Changing a minibinder against an acyl carrier protein

The target is an acyl carrier protein from Alphaproteobacteria, with this sequence: MANLEATPATSSPNFPAAELASILREHLIKVVRARFRRKGLPLPTSDDEVVVMVVELDSMTVVELLSNLDDLVPFKVTESVVKAGGYDTISAAVEHVVGRLAAKWAKHHSGVTV

The starting binder is a 74-residue helical miniprotein: SEEEVELMLSILRGIVKEVEDPEERLKVFRQLLRQHPEIMKKAVEKIKNGEAPEELQKFYEENKDEIEYYLENN

Predicted structure:
Amino acid sequence: MANLEATPATSSPNFPAAELASILREHLIKVVRARFRRKGLPLPTSDDEVVVMVVELDSMTVVELLSNLDDLVPFKVTESVVKAGGYDTISAAVEHVVGRLAAKWAKHHSGVTV
Amino acid sequence: SEEEVELMLSILRGIVKEVEDPEERLKVFRQLLRQHPEIMKKAVEKIKNGEAPEELQKFYEENKDEIEYYLENN
Repeated sequence: MANLEATPATSSPNFPAAELASILREHLIKVVRARFRRKGLPLPTSDDEVVVMVVELDSMTVVELLSNLDDLVPFKVTESVVKAGGYDTISAAVEHVVGRLAAKWAKHHSGVTV
Repeated sequence: SEEEVELMLSILRGIVKEVEDPEERLKVFRQLLRQHPEIMKKAVEKIKNGEAPEELQKFYEENKDEIEYYLENN
């Protein structure tokens, strides 16, 4: 399996951490590669090396990609899952956003009842 | 694959850092184990061998009995 994906759930949804992480990682890599290409700056060909490089990922860049995650969770993915100061690396962004989504997912499933 | 295991370790690190309730951390851990049993078993082996960030090693040590139970009864 080339990518981690959550199994679709019909009656007992699980938190789709792997799919969320993979989608966000993929889009952030594309954004960073496009940015560096426009500036004429080199990047490694290996995606694994790119995700740990110190790059400037402002919060707006990450916020703009959140719409790619909306269909995967039963709540609206808002900018509150993004750190206001942004991130140094793609890896840090993926870890933090997916972690924040896990926290929201847990509250959504435990705190829905009155 | 090694890439899938490293991504899973990254996911687990985010969960441990951002989900404050210990029981919810374990619940999400168990869901991941059910969804990706072989990848998760390899991820736990790396944690046990000291090949993962300290936050994950601490998480394993604090929840060792529960995690080992889940690994046996997934």

The site comprises the target's loop from Pro13 to Phe15, a helical patch of Ala17, Ala18 and Ala21, and the helical stretch from Glu95 to Ser110. The binder meets it mainly through its first two helices. All structures and effects on binding here are computational predictions, not measurements. Each variant is compared with the baseline, the best design up to that point.

Would the binder bind better or worse with leucine in place of Met8?

Prediction: Neither, it should be similar. Position 8 lies in the binder's first helix, and neither side chain keeps up a contact with the target, which probably explains why this hydrophobic swap matters so little. Met8 stays.

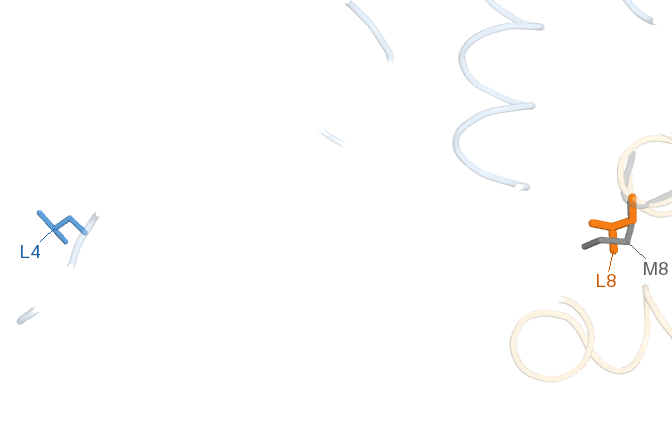
Leucine in place of Met8 near the target's Leu4, with the old side chain gray, the new one orange and target residues blue. Dashes in these pictures mark polar contacts in a single prediction; some don't hold up in repeat predictions, and the text doesn't count them.

Up, down or flat: how does binding respond to alanine in place of Leu7, aspartate in place of Glu18 and methionine in place of Gln31?

Prediction: Down, steeply. In the baseline, Leu7 rests against the target's Ala21, and Glu18 against its His96, Gly99 and Arg100. Gln31, in the second helix, touches the target's Asn14 and Trp105 and hydrogen-bonds to its Phe15 backbone. The variant cannot be placed reliably on the target, and the blame cannot be divided from this result. The baseline stands.

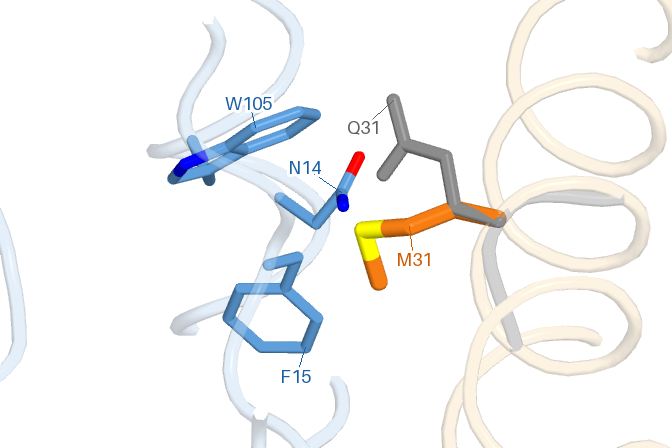
Methionine in place of Gln31, overlaid on the baseline pose with the target's Asn14, Phe15 and Trp105.

What is the expected effect of aspartate in place of Glu18 on its own?

Prediction: Expected to diminish binding greatly. Again no dependable binding position emerges. Aspartate keeps the negative charge but is one carbon shorter, so charge alone does not seem enough to preserve this first-helix position's fit against the target's His96, Gly99 and Arg100. Glu18 stays.

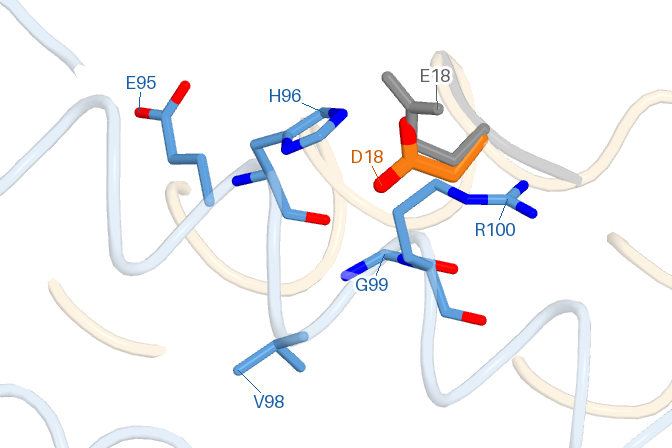
Aspartate in place of Glu18, overlaid on the baseline pose with the target's His96, Gly99 and Arg100.

Would binding be better or worse with glutamate in place of Ile15?

Prediction: Much worse, apparently. Ile15, in the first helix, only grazes the target's Gly99 and Ala102, yet the variant has no convincing placement. That patch offers nothing to pair with a charge, so the cost may come from shielding a carboxylate from water. The change is dropped.

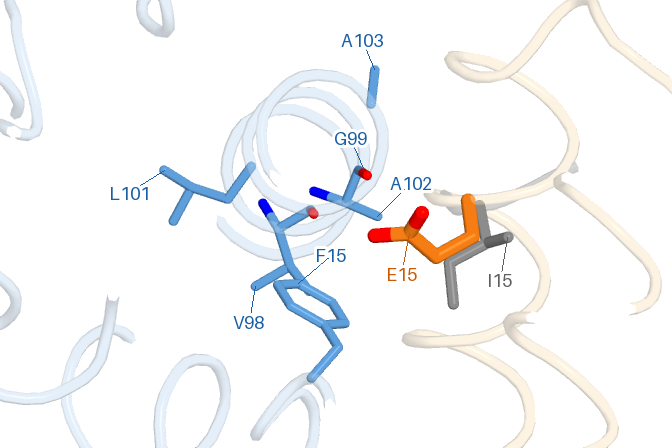
Glutamate in place of Ile15, overlaid on the baseline pose with the target's Val98, Gly99, Ala102 and Ala103.

Up, down or flat: what does phenylalanine in place of Gln31 do to binding?

Prediction: Down, by a wide margin. How the variant would sit on the target is unclear. A rigid aromatic ring may be too bulky for the space that glutamine occupies beside the target's Asn14 and Trp105. The baseline is unchanged.

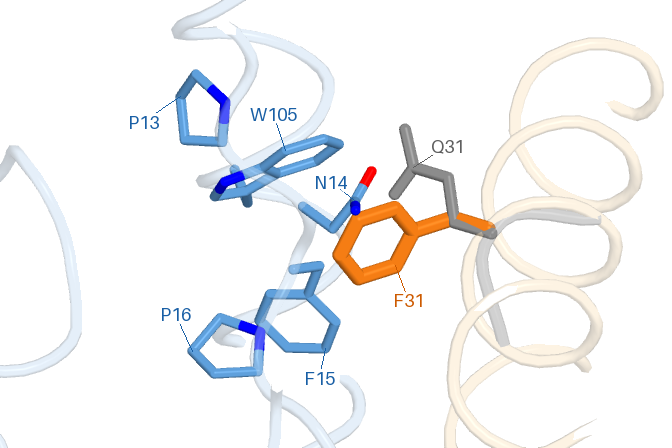
Phenylalanine in place of Gln31, overlaid on the baseline pose with the target's Asn14, Phe15 and Trp105.

What is the expected effect of combining aspartate in place of Ser10, phenylalanine in place of Gln31 and arginine in place of Gln35?

Prediction: Expected to weaken binding severely. In the baseline, Ser10 of the first helix hydrogen-bonds to the target's Glu95, and Gln35 of the second leans on its Asn14. The variant yields no trustworthy complex. Since Phe31 has that effect alone, this says little about the other two changes. None is kept.

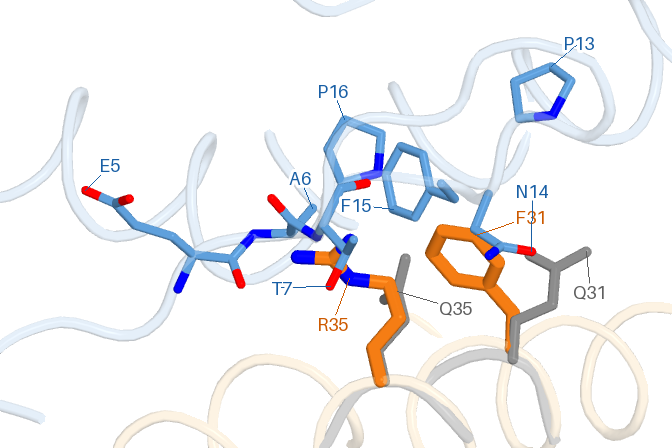
Arginine in place of Gln35 and phenylalanine in place of Gln31, overlaid on the baseline pose with the target's Pro13, Asn14, Phe15 and Pro16.

Would the binder do better or worse with lysine in place of Glu18?

Prediction: Far worse, apparently. Its position on the target becomes uncertain. Lysine has the length to reach the target's His96 and Arg100, but it brings a positive charge toward the arginine, and repulsion is a plausible cause. Glu18 stays.

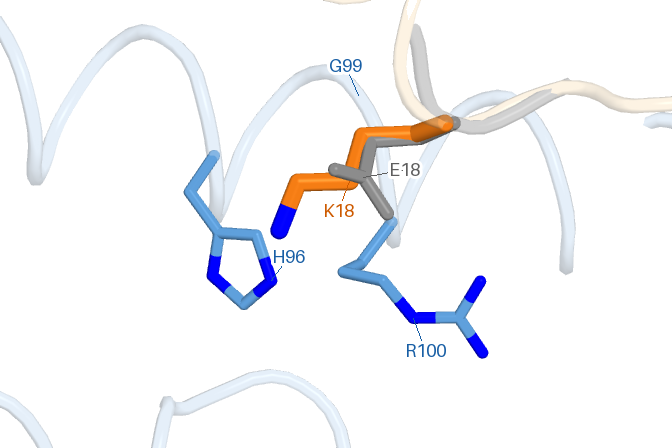
Lysine in place of Glu18, overlaid on the baseline pose with the target's His96, Gly99 and Arg100.

Up, down or flat: how does valine in place of Gln31 affect binding?

Prediction: Up. Valine gives up the hydrogen bond to the target's Phe15 backbone, but still meets its Asn14 and Trp105 and adds its terminal Val114. Elsewhere, the binder's Glu24 gains a salt bridge to the target's Lys107, while the binder's Lys27 touches Val114 and its Arg30 hydrogen-bonds to that residue's backbone. A compact nonpolar side chain seems to let the second helix settle where phenylalanine does not. Val31 enters the baseline.

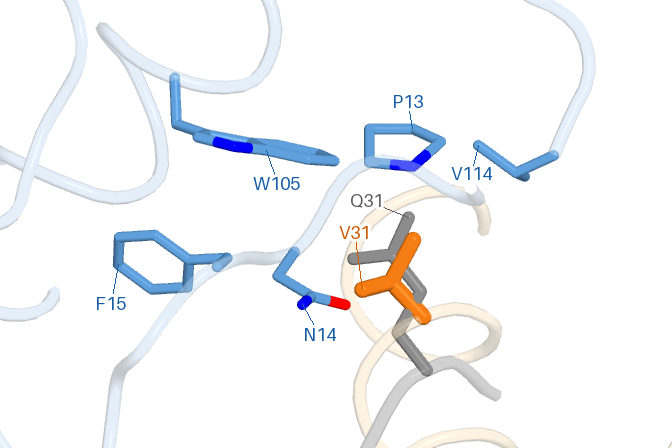
Valine in place of Gln31, with the target's Asn14, Phe15, Trp105 and Val114.

What is the expected effect of glutamate in place of Arg34?

Prediction: Expected to enhance binding greatly. The position is at the edge of the interface, in the second helix. Arginine just brushes the target's Val114, glutamate just brushes its Ser12, and the binder's Val31 loses its contact with Val114. These contacts do not explain so large a gain. Glu34 is carried forward with Val31.

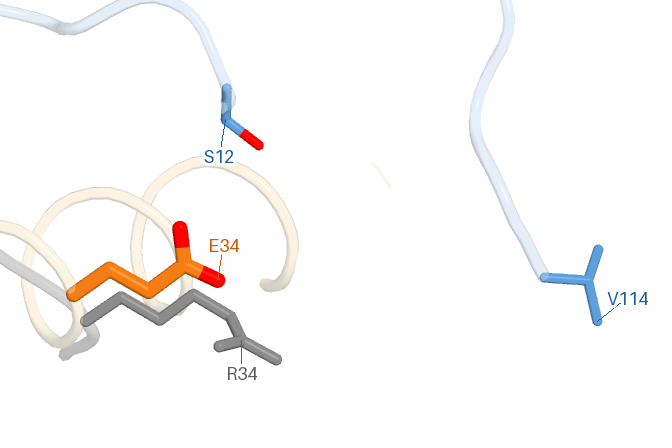
Glutamate in place of Arg34, with the target's Ser12 and Val114.

Would binding be better or worse with aspartate in place of Ser10 as the only change?

Prediction: Much worse, apparently. Serine's hydroxyl donates a hydrogen bond to the target's Glu95. Aspartate replaces it with a negative charge close to that same carboxylate, probably turning an attraction into a repulsion. Ser10 stays.

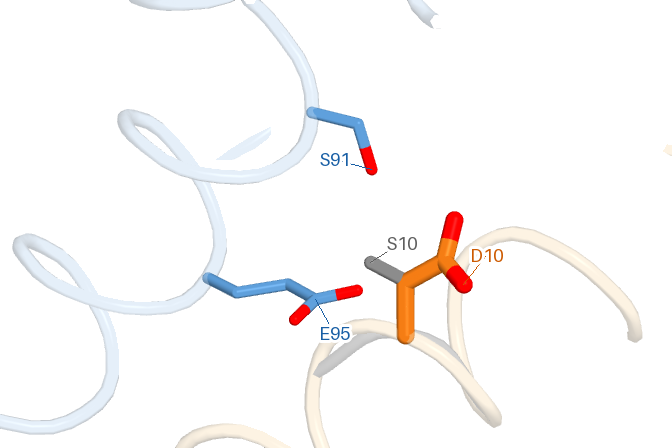
Aspartate in place of Ser10, with the target's Ser91 and Glu95.

Up, down or flat: what happens to binding with glutamine in place of Leu7, lysine in place of Arg13 and methionine in place of Glu18?

Prediction: Down, sharply. All three lie in the first helix. In the baseline, Leu7 covers the target's Ala18, Arg13 forms a salt bridge with its Glu95, and Glu18 lies along its His96, Gly99 and Arg100. The variant finds no reliable placement. A polar group over the alanine, a reshaped salt bridge or the lost acid could each contribute, but none is isolated. The baseline stands.

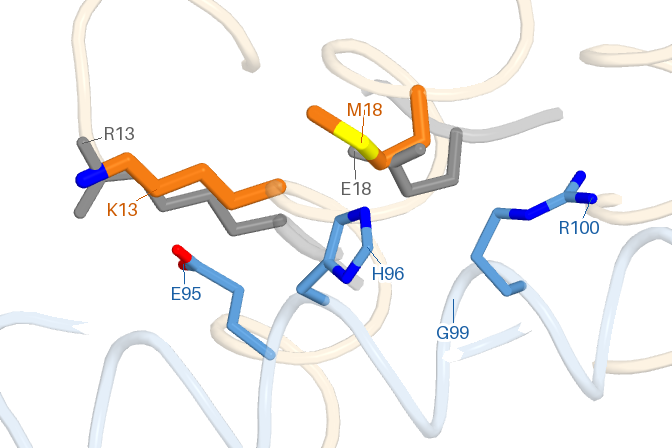
Methionine in place of Glu18 and lysine in place of Arg13, with the target's Glu95, His96, Gly99 and Arg100.

What is the expected effect of leucine in place of Val28?

Prediction: Expected to diminish binding. From the second helix, both side chains touch the target's Phe15, Ala102 and Trp105. With leucine, the binder's Leu7 and His36 pick up the target's Ala21 and Ala18, respectively. However, the binder's Glu24 loses its salt bridge to Lys107, and its Lys27 loses a hydrogen bond to the target's His109 backbone. The extra bulk may tilt the helix away from those partners. Val28 stays.

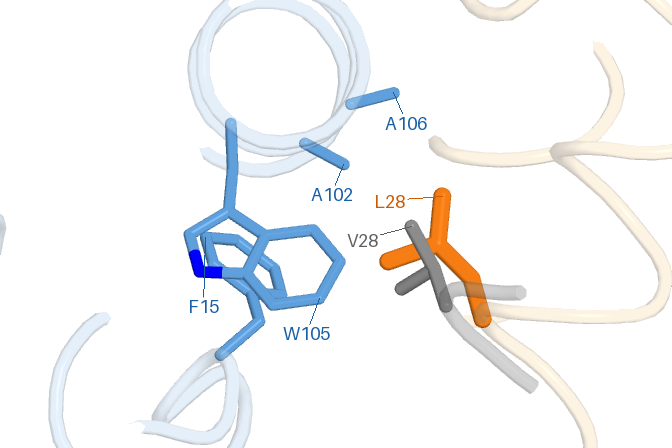
Leucine in place of Val28, with the target's Phe15, Ala102, Trp105 and Ala106.

Would the binder bind better or worse with lysine in place of Glu24?

Prediction: Far worse, apparently. Glu24, early in the second helix, sits against the target's Ala106 and pairs with its Lys107. Reversing the charge would set lysine against lysine, which may be why no credible complex results. The change is dropped.

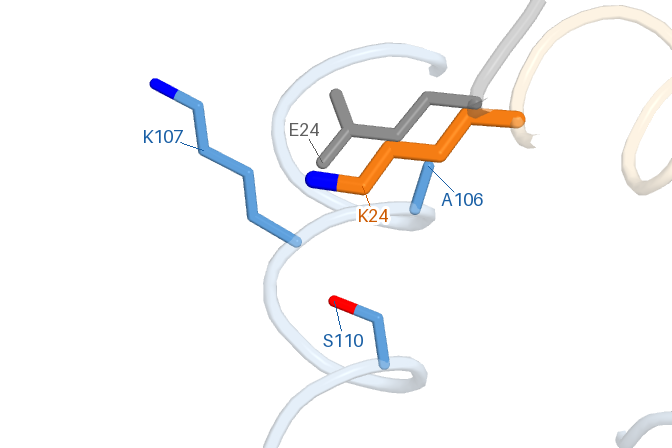
Lysine in place of Glu24, with the target's Ala106, Lys107 and Ser110.

Up, down or flat: how does arginine in place of Gln35, by itself, affect binding?

Prediction: Down, a long way. In the current baseline, Gln35 lies against the target's Asn14 and hydrogen-bonds to its Phe15 backbone. With arginine, the binding position is unresolved. The longer, charged side chain probably cannot match the fit of a neutral amide against this loop. Gln35 stays.

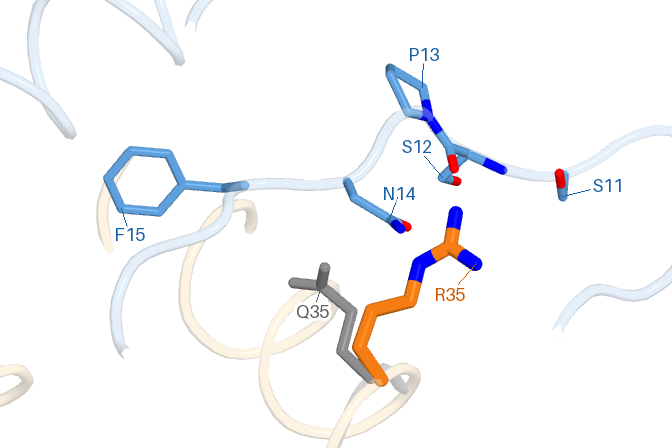
Arginine in place of Gln35, overlaid on the baseline pose with the target's Pro13, Asn14 and Phe15.

What is the expected effect of aspartate in place of Glu2, valine in place of Ile15 and serine in place of Glu18?

Prediction: Expected to enhance binding. Position 2 has no lasting target contact either way. Val15 rests on the target's Gly99, whereas isoleucine by now rests on its Ala102, and Ser18 keeps only Arg100 of glutamate's partners. The binder also shifts. Its Leu7 gains the target's Ala17 and Ala21, its Ile11 trades the target's Ala18 and Ala21 for Val98, and its Val19 leaves Ala102.

Smaller side chains at positions 15 and 18 may let the first helix reseat itself, though no single change can take the credit. Glutamate at 18 is thus dispensable in this setting, even though aspartate and lysine fare badly in the earlier one. All three changes join the baseline.

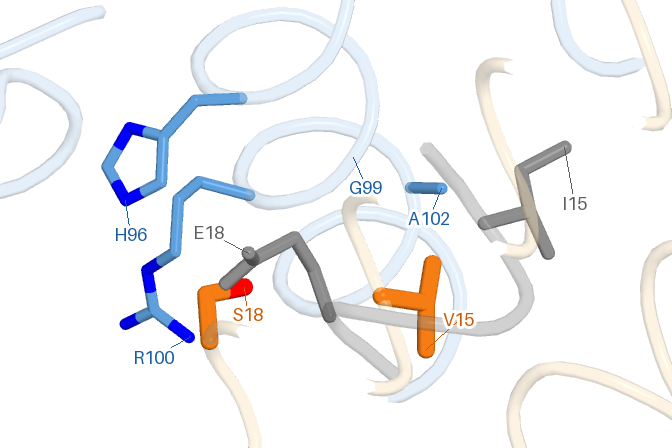
Serine in place of Glu18 and valine in place of Ile15, with the target's His96, Gly99, Arg100 and Ala102.

Would binding be better or worse with valine in place of Leu7, glutamine in place of His36 and glutamate in place of Tyr69?

Prediction: Much worse, apparently. Val7 still touches the target's Ala17 and Ala18 but falls short of Ala21. Gln36, in the loop after the second helix, meets the target's Asn14 but lacks histidine's hydrogen bond to the Phe15 backbone. Position 69, in the fourth helix, has no regular contact before or after. The binder's Ser18 gains the target's His96, while its Gln35 loses hydrogen bonds to Asn14 and His109. The causes cannot be separated here, and nothing is kept.

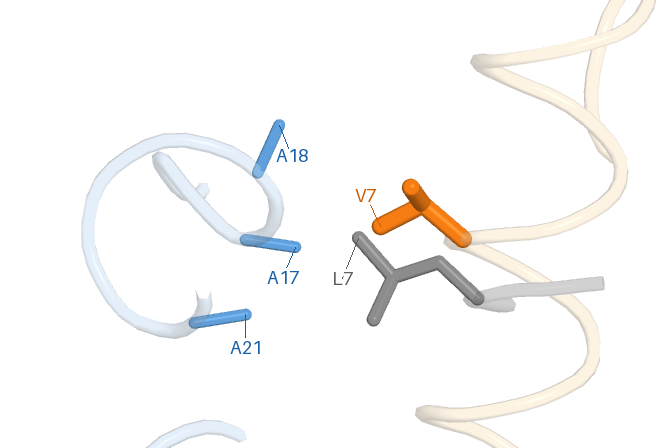
Valine in place of Leu7, with the target's Ala17, Ala18 and Ala21.

Up, down or flat: what does glutamine in place of His36 do to binding on its own?

Prediction: Down, heavily. The hydrogen bond to the target's Phe15 backbone goes, leaving only a glancing touch on its Asn14. The binder's Ser18 again gains His96, but its Leu7 loses Ala21, its Ser10 loses the hydrogen bond to Glu95, and its Ile11 loses Val98. Histidine seems to anchor the placement of the whole binder, and this change alone could account for the previous variant's drop. His36 stays.

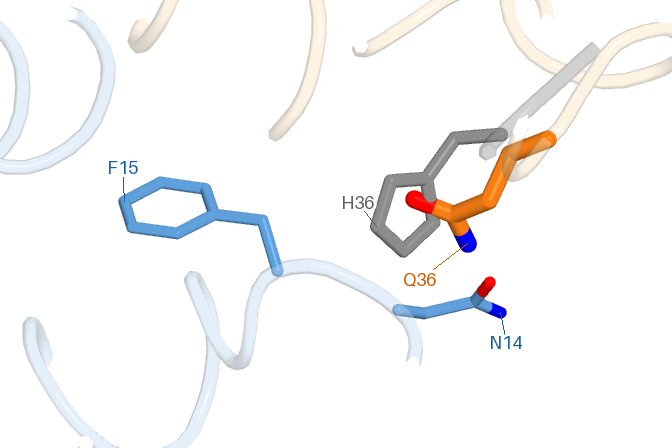
Glutamine in place of His36, with the target's Asn14 and Phe15.

The best design overall carries Asp2, Val15, Ser18, Val31 and Glu34. Its interface is modelled with confidence, and it is predicted to bind far better than the starting binder: SDEEVELMLSILRGVVKSVEDPEERLKVFRVLLEQHPEIMKKAVEKIKNGEAPEELQKFYEENKDEIEYYLENN

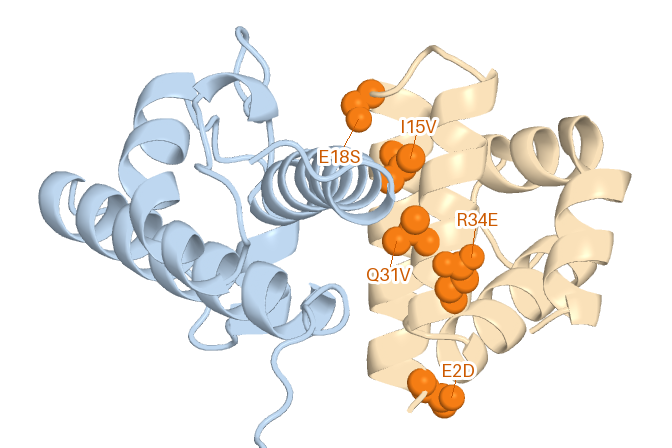
The final complex, with the target pale blue, the binder pale orange and the side chains that differ from the start shown as orange spheres.

For this target, the predictions favor nonpolar side chains of modest size over its alanine- and glycine-rich surfaces. On the binder's first helix, Leu7 covers the target's Ala17, Ala18 and Ala21, Ile11 meets Ala17 and Val98, and Val15 meets Gly99. On the second, Val28 covers Ala102, Ala103 and Ala106, Val31 now rests on Ala106, and Leu32 meets Phe15. They disfavor glutamate at binder position 15, leucine at 28 and phenylalanine at 31.

Around that core, they favor matched polar partners: the binder's Ser10 and Arg13 for the target's Glu95, and its Glu24 for Lys107. An acid at 10 or lysine at 24 is best avoided. Beside the target's Arg100, position 18 does well as serine in the company of Asp2 and Val15, and poorly as aspartate or lysine in the starting design. Glutamate is favored over arginine at 34, for reasons the contacts leave open.

Finally, the predictions favor keeping the binder's Gln35 and His36. Both hydrogen-bond to the target's Phe15 backbone, and Gln35 also bonds to its Asn14, Trp105 and His109. Arginine at 35 or glutamine at 36 is each enough to cause a large predicted loss of binding.